The target, an AsnC family transcriptional regulator from Pseudomonas, has this sequence: MRKLERRGVIRGYGAIIDQHKVAPGVSLLVLAALSNQSGRAAQKAFEATLHNCPEVHECQLISGHFDYSLRLHCRDMEHYRLLSERWMNDDTLHIDKLVAHPVLAEVKTMAR

The starting binder is an antibody Fv with these chains: VH: QITLKESGPTLVKPTQTLTLTCTVSGFSLTYYIVHWIRQPPGKALEWLGVIYYKGRTNYNAAFMSRLTITKDNSKNQVVLTMNNMDPVDTATYYCARLLLSLYILDYWGQGTLVTVSS VL: DIQMTQSPSSLSASVGDRVTITCKASQDIVYWLAWYQQKPGKAPKLLIYDGTKRYTGVPDRFSGSGYGTDFTFTISSLQPEDIATYFCQQYAKSPWTFGQGTKLEIK

Predicted starting complex, target first:
Amino acid sequence: MRKLERRGVIRGYGAIIDQHKVAPGVSLLVLAALSNQSGRAAQKAFEATLHNCPEVHECQLISGHFDYSLRLHCRDMEHYRLLSERWMNDDTLHIDKLVAHPVLAEVKTMAR
Amino acid sequence: QITLKESGPTLVKPTQTLTLTCTVSGFSLTYYIVHWIRQPPGKALEWLGVIYYKGRTNYNAAFMSRLTITKDNSKNQVVLTMNNMDPVDTATYYCARLLLSLYILDYWGQGTLVTVSS
Amino acid sequence: DIQMTQSPSSLSASVGDRVTITCKASQDIVYWLAWYQQKPGKAPKLLIYDGTKRYTGVPDRFSGSGYGTDFTFTISSLQPEDIATYFCQQYAKSPWTFGQGTKLEIK
């Protein structure tokens, strides 16, 4: 364990938590597409905003029809609605589309 | 060093147009957003509006019929224009910078008092 | 528009006292609330953002709490330099709105 940490192979530790027993709320998988004309500056602004957003637990740049996959945890769907409205109204994020899928169950997970 | 400074007339007659200039230093208007806020004497601050990177604006509906915000990135200036001034528009006018990463107003100008009277 | 109601409008306290100011939003703002300090003749200064987070360089005697509609700002041990007006601001929905302020004086 300590040798792998010093070599940078292990970057941290995590726990697998039953979200419903620890923190009430809703988890969402959200897919975001940025405008095709937005470029690298828009990607940096989007990523910086999401990095400082406590609702965003994971953010990954992906291939395909969407640019980012997000894992969110919100108090409820009204919380998500307010958050997503703020993002969609923010001209500087260049978001073209958000698609949200509330997570119904965690079928298999791993700590990373 | 980050600064914002409001400048313009301090006395305006009713029905006249107010023009205030916010001059910024220590950051670029190409990458940062500036808001306008005012405070009538003894009252709460009132948000007036914002101009974004590419020039799109968003105004408080209470003022939008007589409010215009423009900017010139090369001059480091953001300009507030308010038509048809009334004595109730007497206030200290501030410009403030949005820190996008935290989505907060982190630097404010010192403000300029504009008095509207005949 | 979301109305922000602060309480009290003014207060007097002694050096070393715990000071509490409240701010109530007329609609749910989740946690998108900031606290500012403004001294006479000076620009507003950000102290707390996102309801609870201290801005860079702000002393740890200043704190914020709350969620949804009810928010509290606390100075744990009042210092002489804390004489100012304090106000809250929501940034959940446009137009952004501010509390009327609380004038803090030292006995």

The site spans a helical surface of the target, bearing His79, Leu82, Leu83 and Arg86, and the loops around it. VL Val30 and VL Trp32, both in CDR-L1, lie against the helix, while VL Tyr31 reaches target Pro54 and Glu55, and VL Asp28 pairs with target Arg75. The VH loops gather mainly around target Asp91 and Thr92.

Binder residues are marked VH or VL, and unmarked residues belong to the target. Numbering runs sequentially along each chain rather than by an antibody scheme. All structures and changes in binding described here are computed predictions, not measurements. Each candidate is made from, and compared with, the best design so far, called the working design.

## Candidate 1: VL 32 and 91

The first candidate combines VL p.Trp32Tyr with VL p.Tyr91Phe and is predicted to bind far more weakly. VL Trp32 covers Leu82, Leu83 and Arg86, whereas VL Tyr91 only grazes Arg86. A smaller ring may cover the leucines poorly, but the candidate cannot be placed reliably on the target, and the two effects cannot be separated. Neither mutation is kept.

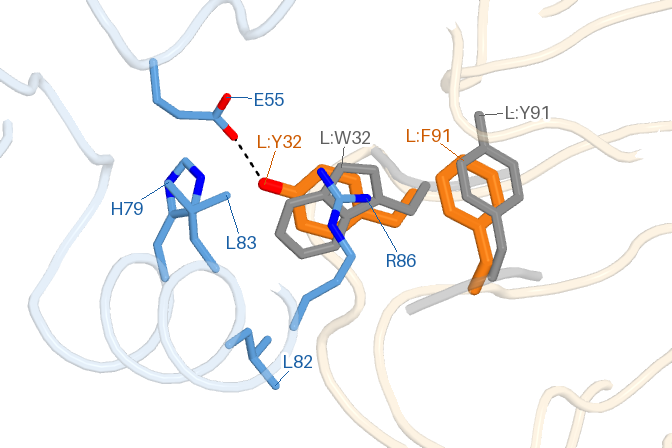
VL p.Trp32Tyr and VL p.Tyr91Phe near Leu82, Leu83 and Arg86, with old side chains gray, new ones orange and target residues blue. Dashes in these pictures mark polar contacts in a single prediction; only those that persist from model to model count as bonds in the text.

## Candidate 2: VH 53 and VL 32

With VH p.Tyr53Ser and VL p.Trp32Asp, the binder is far inferior by the score. It gives up one ring that rests on Thr92 and another that covers the helix. No dependable pose emerges, though a carboxylate beside two leucines would plausibly be costly to bury. The starting sequence remains the working design.

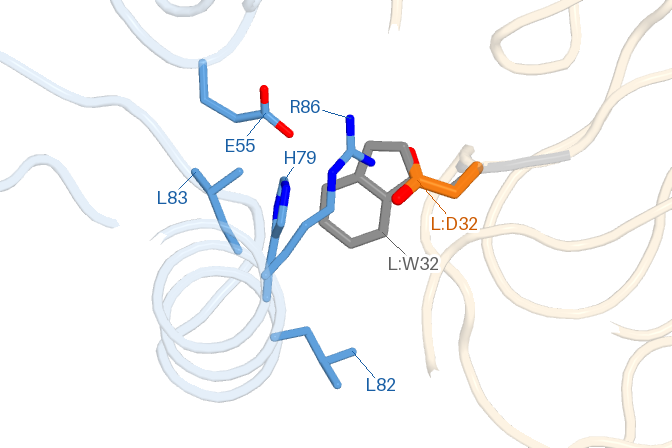
VL p.Trp32Asp laid onto the earlier design's pose, near His79, Leu82, Leu83 and Arg86.

## Candidate 3: VH 56

VH p.Arg56Lys is predicted to bind more weakly and is set aside. VH Arg56 lies against Asp91 and forms a salt bridge with it. Lysine keeps the charge but lacks the flat guanidinium group, which may suit this loop better. The lysine's own contacts are unknown because the pose is uncertain.

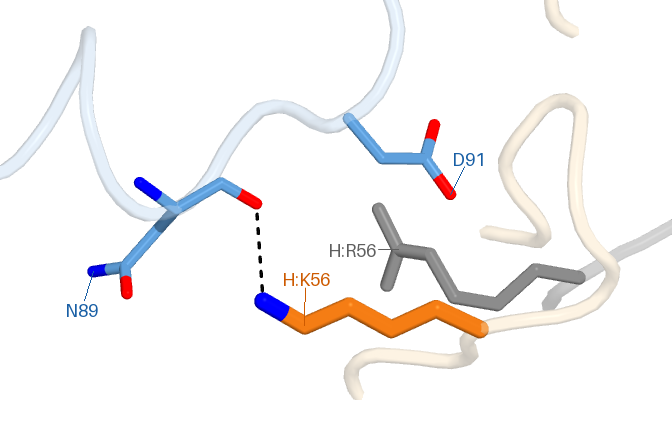
VH p.Arg56Lys beside target Asn89 and Asp91.

## Candidate 4: VH 53

By the score, VH p.Tyr53His is about level with the working design. The tyrosine contacts Thr92, and the smaller, more polar histidine contacts both Thr92 and Asp91. The added contact brings no evident advantage, so tyrosine stays.

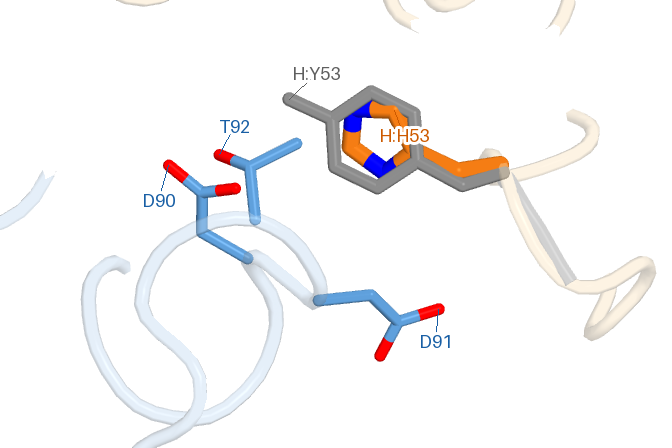
VH p.Tyr53His near Asp90, Asp91 and Thr92, with the old binder laid onto the new pose.

## Candidate 5: VH 31 and VL 30

Pairing VH p.Tyr31Ser with VL p.Val30Tyr gives a candidate that is superior by the score. VL Val30 touches only His79, but the longer tyrosine lies against Arg75, Asp76, His79 and Leu82 and hydrogen bonds to Asp76. VL Lys93 also gains a salt bridge with Glu78 and contact with Leu82. Against this, VL Asp28 comes near the like charge of Asp76, and VH Tyr52 loses its packing on Asp91.

Neither residue at VH 31 makes a steady contact, so the VL mutation is the likelier cause, although it is not tested alone. Both enter the working design.

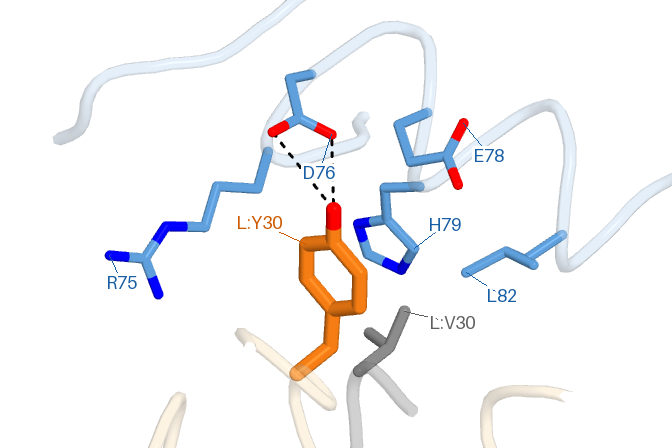
VL p.Val30Tyr among target Arg75, Asp76, Glu78, His79 and Leu82.

## Candidate 6: VL 28

VL p.Asp28Pro is inferior by the score and is dropped. Aspartate here forms a salt bridge with Arg75 while sitting near the negative Asp76. Proline holds no lasting contact, and the binder adopts a different pose, perhaps because the ring constrains the backbone of CDR-L1.

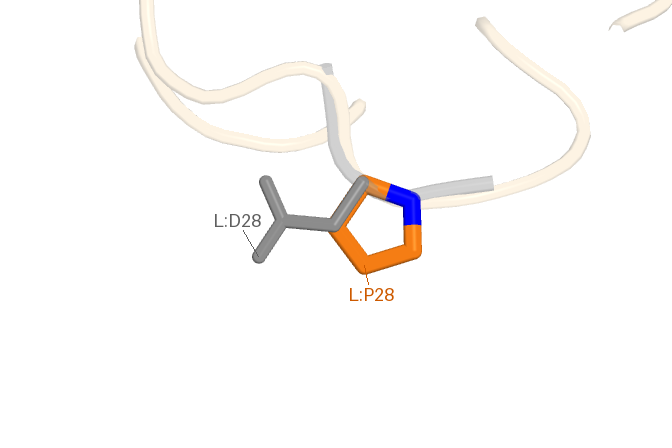
VL p.Asp28Pro with the old binder laid onto the new pose and no target residue close enough to draw.

## Candidate 7: VL 28

At the same position, VL p.Asp28Glu leaves predicted binding about unchanged. Glutamate has no steady contact, losing both the attraction to Arg75 and the repulsion from Asp76, which may roughly cancel. This suggests that the lost salt bridge alone does not explain the proline result. Aspartate is retained.

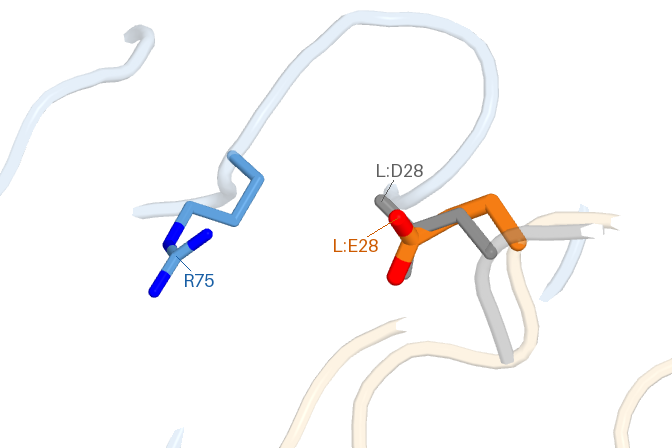
VL p.Asp28Glu near target Arg75.

## Candidate 8: VH 103 and VL 31

The candidate carrying VH p.Tyr103Phe and VL p.Tyr31Asn is predicted to bind far more weakly. In the working design, VH Tyr103 rests on Arg86, while VL Tyr31 lies over Pro54 and Glu55 and hydrogen bonds to the latter. Phenylalanine preserves a ring and asparagine does not, making the VL mutation the stronger suspect, but there is no trustworthy pose to check. Both tyrosines stay.

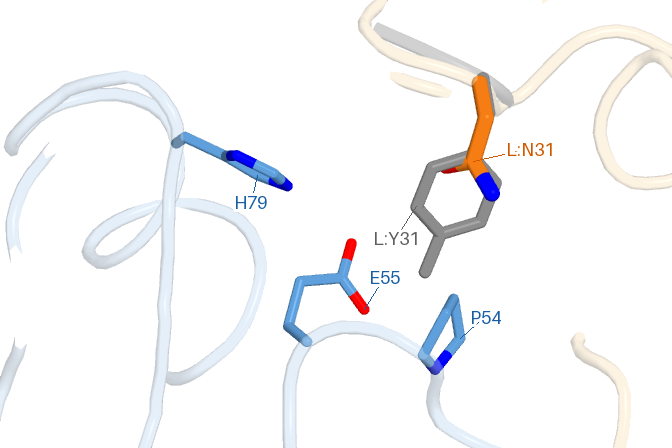
VL p.Tyr31Asn near target Pro54, Glu55 and His79.

## Candidate 9: VH 52

VH p.Tyr52Trp makes little difference to the score. The tyrosine only brushes Asn89 and Asp91, whereas the larger indole settles against Asn89. That closer fit yields no clear predicted gain, and the mutation is not carried forward.

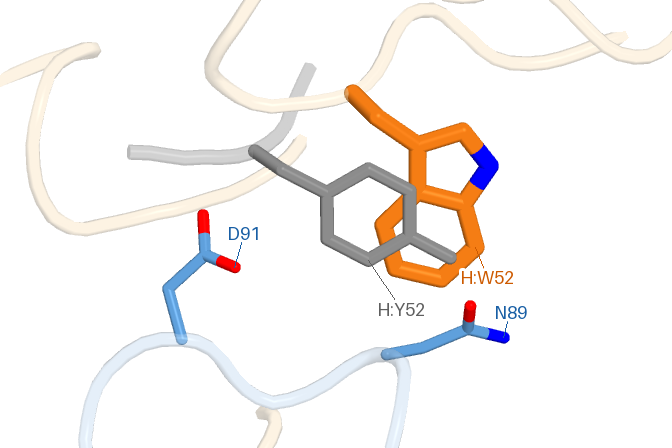
VH p.Tyr52Trp beside target Asn89 and Asp91.

## Candidate 10: VL 30

After VL p.Tyr30Phe, the binder is predicted to bind more weakly. The ring still meets Arg75 and His79, but the hydrogen bond to Asp76 disappears, along with packing on Asp76 and Leu82. Since only the hydroxyl is removed, it probably both supplies a polar contact and holds the ring in place. The working design keeps tyrosine.

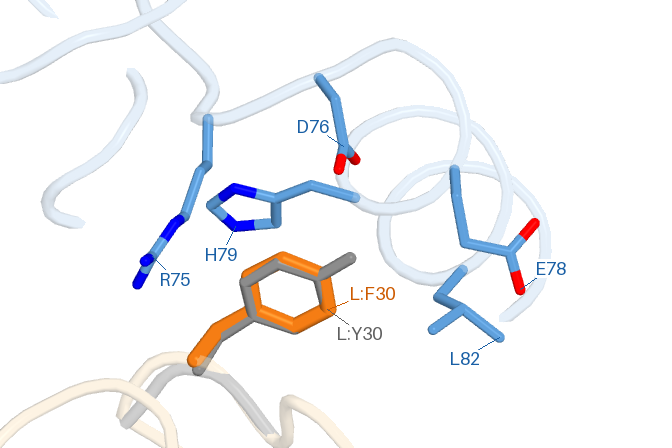
VL p.Tyr30Phe among target Arg75, Asp76, His79 and Leu82.

## Candidate 11: VH 53

VH p.Tyr53Val is predicted to bind more tightly. The tyrosine, which by now lies against both Asp91 and Thr92, gives way to a valine that scarcely reaches Asp91. However, the backbone of neighboring VH Lys54 gains a hydrogen bond to Asp91. A compact, branched side chain may let CDR-H2 settle in a way that the tyrosine and histidine rings do not. Valine joins the working design.

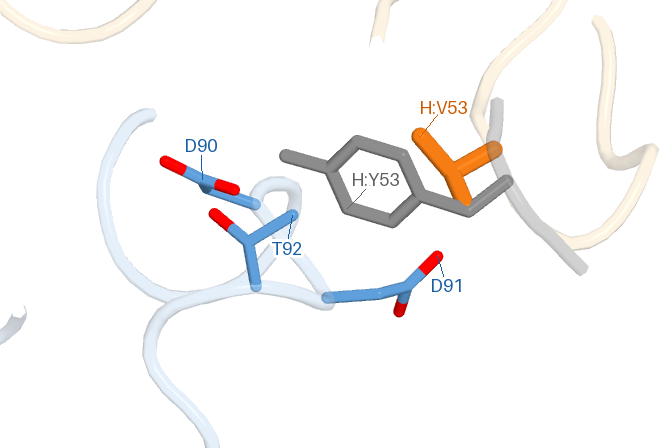
VH p.Tyr53Val near target Asp90, Asp91 and Thr92.

## Candidate 12: VH 54 and VL 32

Together, VH p.Lys54Ser and VL p.Trp32Phe make a candidate far inferior by the score. Serine preserves the lysine's packing and backbone hydrogen bond with Asp91 and adds another hydrogen bond to it. Phenylalanine keeps the tryptophan's contacts with His79 and Arg86 but loses Leu82 and Leu83. Uncovering these leucines is the likelier cost, though the pairing prevents a firm assignment. Both mutations are discarded.

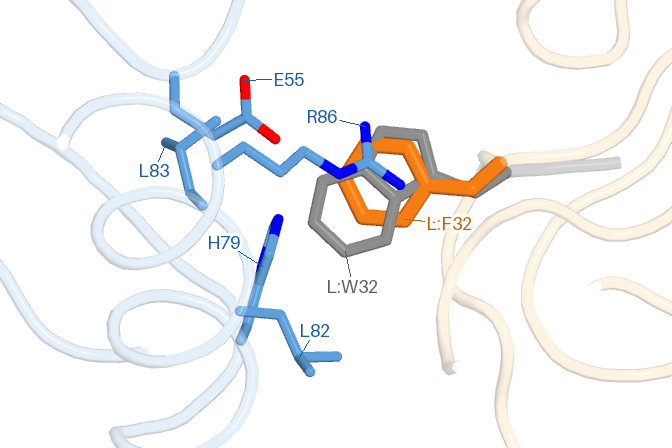
VL p.Trp32Phe near target His79, Leu82, Leu83 and Arg86.

## Candidate 13: VH 100

In CDR-H3, VH p.Leu100Tyr is superior by the score. Leucine contacts Asp90, whereas tyrosine spans Ala45 and Thr92 and makes a backbone hydrogen bond to Thr49. VH Ile33 gains packing on Asp90 and Thr92, and VH Val53 a backbone hydrogen bond to Asp91, although VH Arg56 loses a hydrogen bond to Asn89. The larger residue seems to bridge a second helical patch and the loop, seating VH more fully. This candidate becomes the working design.

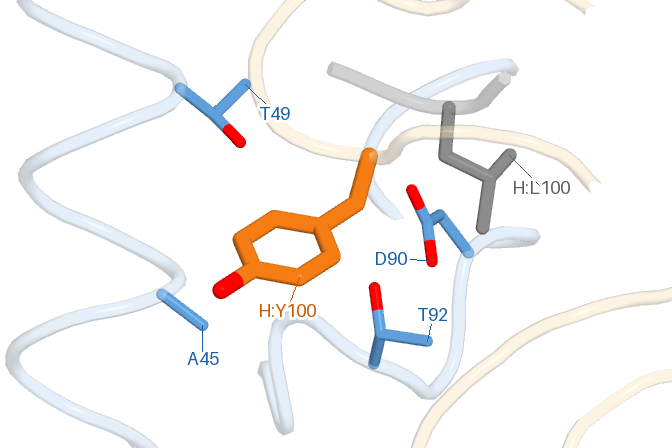
VH p.Leu100Tyr among target Ala45, Thr49, Asp90 and Thr92.

## Candidate 14: VL 32

VL p.Trp32Gln is predicted to bind more weakly and is not kept. The indole covers His79, Leu82, Leu83 and Arg86, while glutamine only skims Arg86. VL Tyr30 also loses packing on Asp76 and Leu82, and new contacts from VH Arg56 to Asn89 and VL Asp28 to Arg75 do not compensate. As a single mutation, this supports the inference that the helix favors a broad hydrophobic partner.

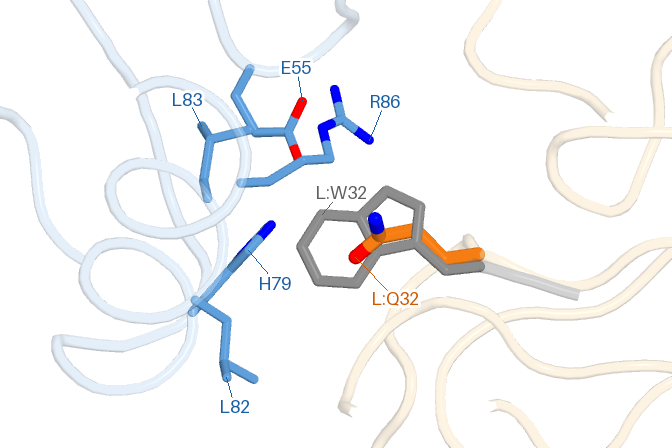
VL p.Trp32Gln near target His79, Leu82, Leu83 and Arg86.

## Candidate 15: VH 101 and VL 30

The combination of VH p.Ser101Ile and VL p.Tyr30Arg is far inferior by the score. VH Ser101 sits against Ala48, with a backbone hydrogen bond to Asn52, and isoleucine might crowd that spot. Arginine replaces the ring bonded to Asp76 and could bring positive charge near Arg75. Without a reliable pose, both explanations remain tentative. The working design is unchanged.

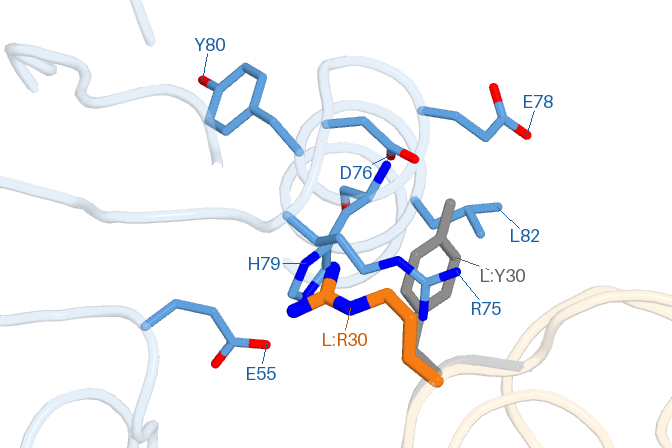
VL p.Tyr30Arg laid onto the earlier design's pose, near Arg75, Asp76, His79 and Leu82.

## Candidate 16: VH 31

With VH p.Ser31Asn, predicted binding is much the same. Serine and asparagine each make only glancing contact with Thr92, as befits a position at the rim of the interface. Serine remains.

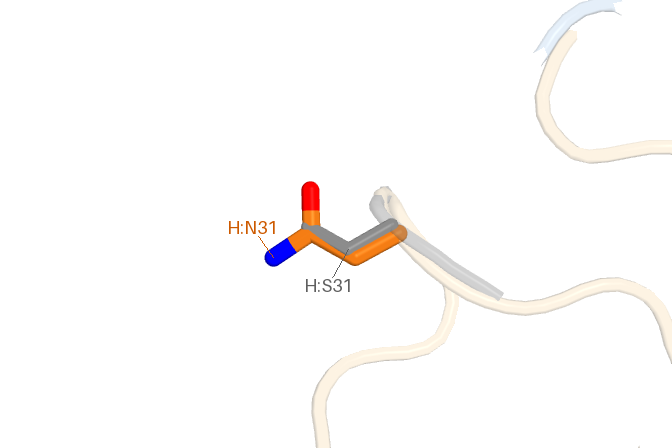
VH p.Ser31Asn, with no target residue close enough to draw.

## Candidate 17: VH 52 and 53

Introducing VH p.Tyr52Arg and VH p.Val53Arg gives a binder predicted to bind more weakly. VH Tyr52 lies along Asn89, Asp90 and Asp91, while VH Val53 touches Thr92 and bonds through its backbone to Asp91. The arginines contact Asn89 and Asp91, respectively, each hydrogen bonding to the target backbone, but neither forms a salt bridge.

VH Tyr100 gains contact with Asp90, yet VH Ile33 loses Asp90 and Thr92, and VH Arg56 loses its bond to the Asn89 backbone. Close fit may matter more to this acidic loop than added positive charge. Neither mutation is adopted.

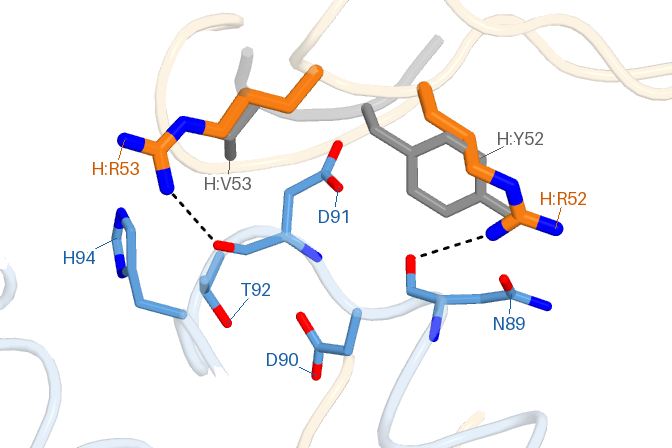
VH p.Tyr52Arg and VH p.Val53Arg near target Asn89, Asp90, Asp91 and Thr92.

## Candidate 18: VH 33 and VL 31

A candidate with VH p.Ile33Ala and VL p.Tyr31Asn is inferior by the score. Alanine loses the isoleucine's hold on Asp90 and Thr92, and asparagine hardly reaches Pro54 and Glu55, forfeiting the tyrosine's hydrogen bond. VH Tyr100 trades Ala45 and Thr49 for Asp90, while VH Arg56 changes how it bonds to Asn89. Both mutations remove packing, so either could contribute, and neither is kept.

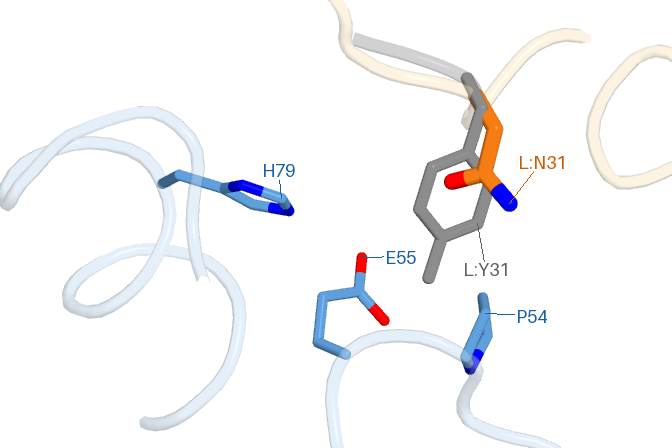
VL p.Tyr31Asn beside target Pro54, Glu55 and His79.

## The resulting design

The best design overall is candidate 13, with these chains: VH: QITLKESGPTLVKPTQTLTLTCTVSGFSLTSYIVHWIRQPPGKALEWLGVIYVKGRTNYNAAFMSRLTITKDNSKNQVVLTMNNMDPVDTATYYCARLLYSLYILDYWGQGTLVTVSS VL: DIQMTQSPSSLSASVGDRVTITCKASQDIYYWLAWYQQKPGKAPKLLIYDGTKRYTGVPDRFSGSGYGTDFTFTISSLQPEDIATYFCQQYAKSPWTFGQGTKLEIK

It differs from the start by VH p.Tyr31Ser, VH p.Tyr53Val, VH p.Leu100Tyr and VL p.Val30Tyr. Its interface is modelled with confidence, and it is predicted to bind far more tightly than the starting binder.

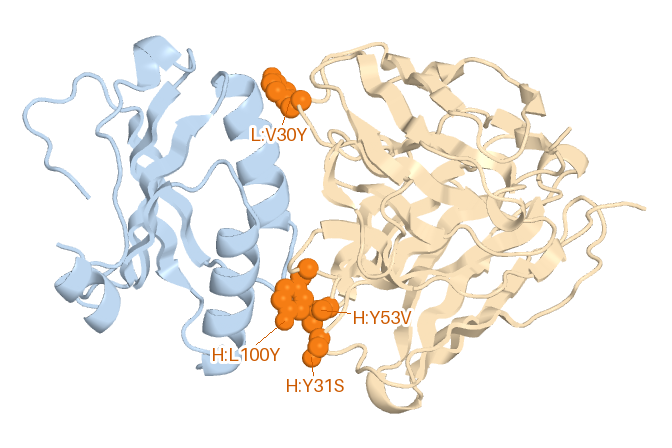
The whole final complex, with the target pale blue, the binder pale orange and side chains that differ from the start as orange spheres.

## What the target wants from a binder

The predictions favor an aromatic CDR-L1. Tryptophan at VL 32 covers Leu82 and Leu83, and every candidate that replaces it is inferior by the score. At VL 30, tyrosine is preferred to phenylalanine, apparently because its hydroxyl reaches Asp76. Tyrosine also seems favored at VL 31, against Pro54 and Glu55, though that evidence comes only from paired mutations.

In VH, the predictions favor a close fit to the loop from Asp90 to Thr92. A compact valine at VH 53 accompanies backbone hydrogen bonds to Asp91, and tyrosine at VH 100 extends the interface to Ala45 and Thr49. Arginine is preferred to lysine at VH 56. Paired mutations give weaker support for keeping a hydrophobic isoleucine at VH 33 and a small serine at VH 101.

VH 31 tolerates either serine or asparagine, and VL 28 either acid. The predictions argue against proline at VL 28, against shrinking the CDR-L1 aromatics or replacing them with charged residues, and against placing arginines at both VH 52 and VH 53 merely because the facing loop is acidic.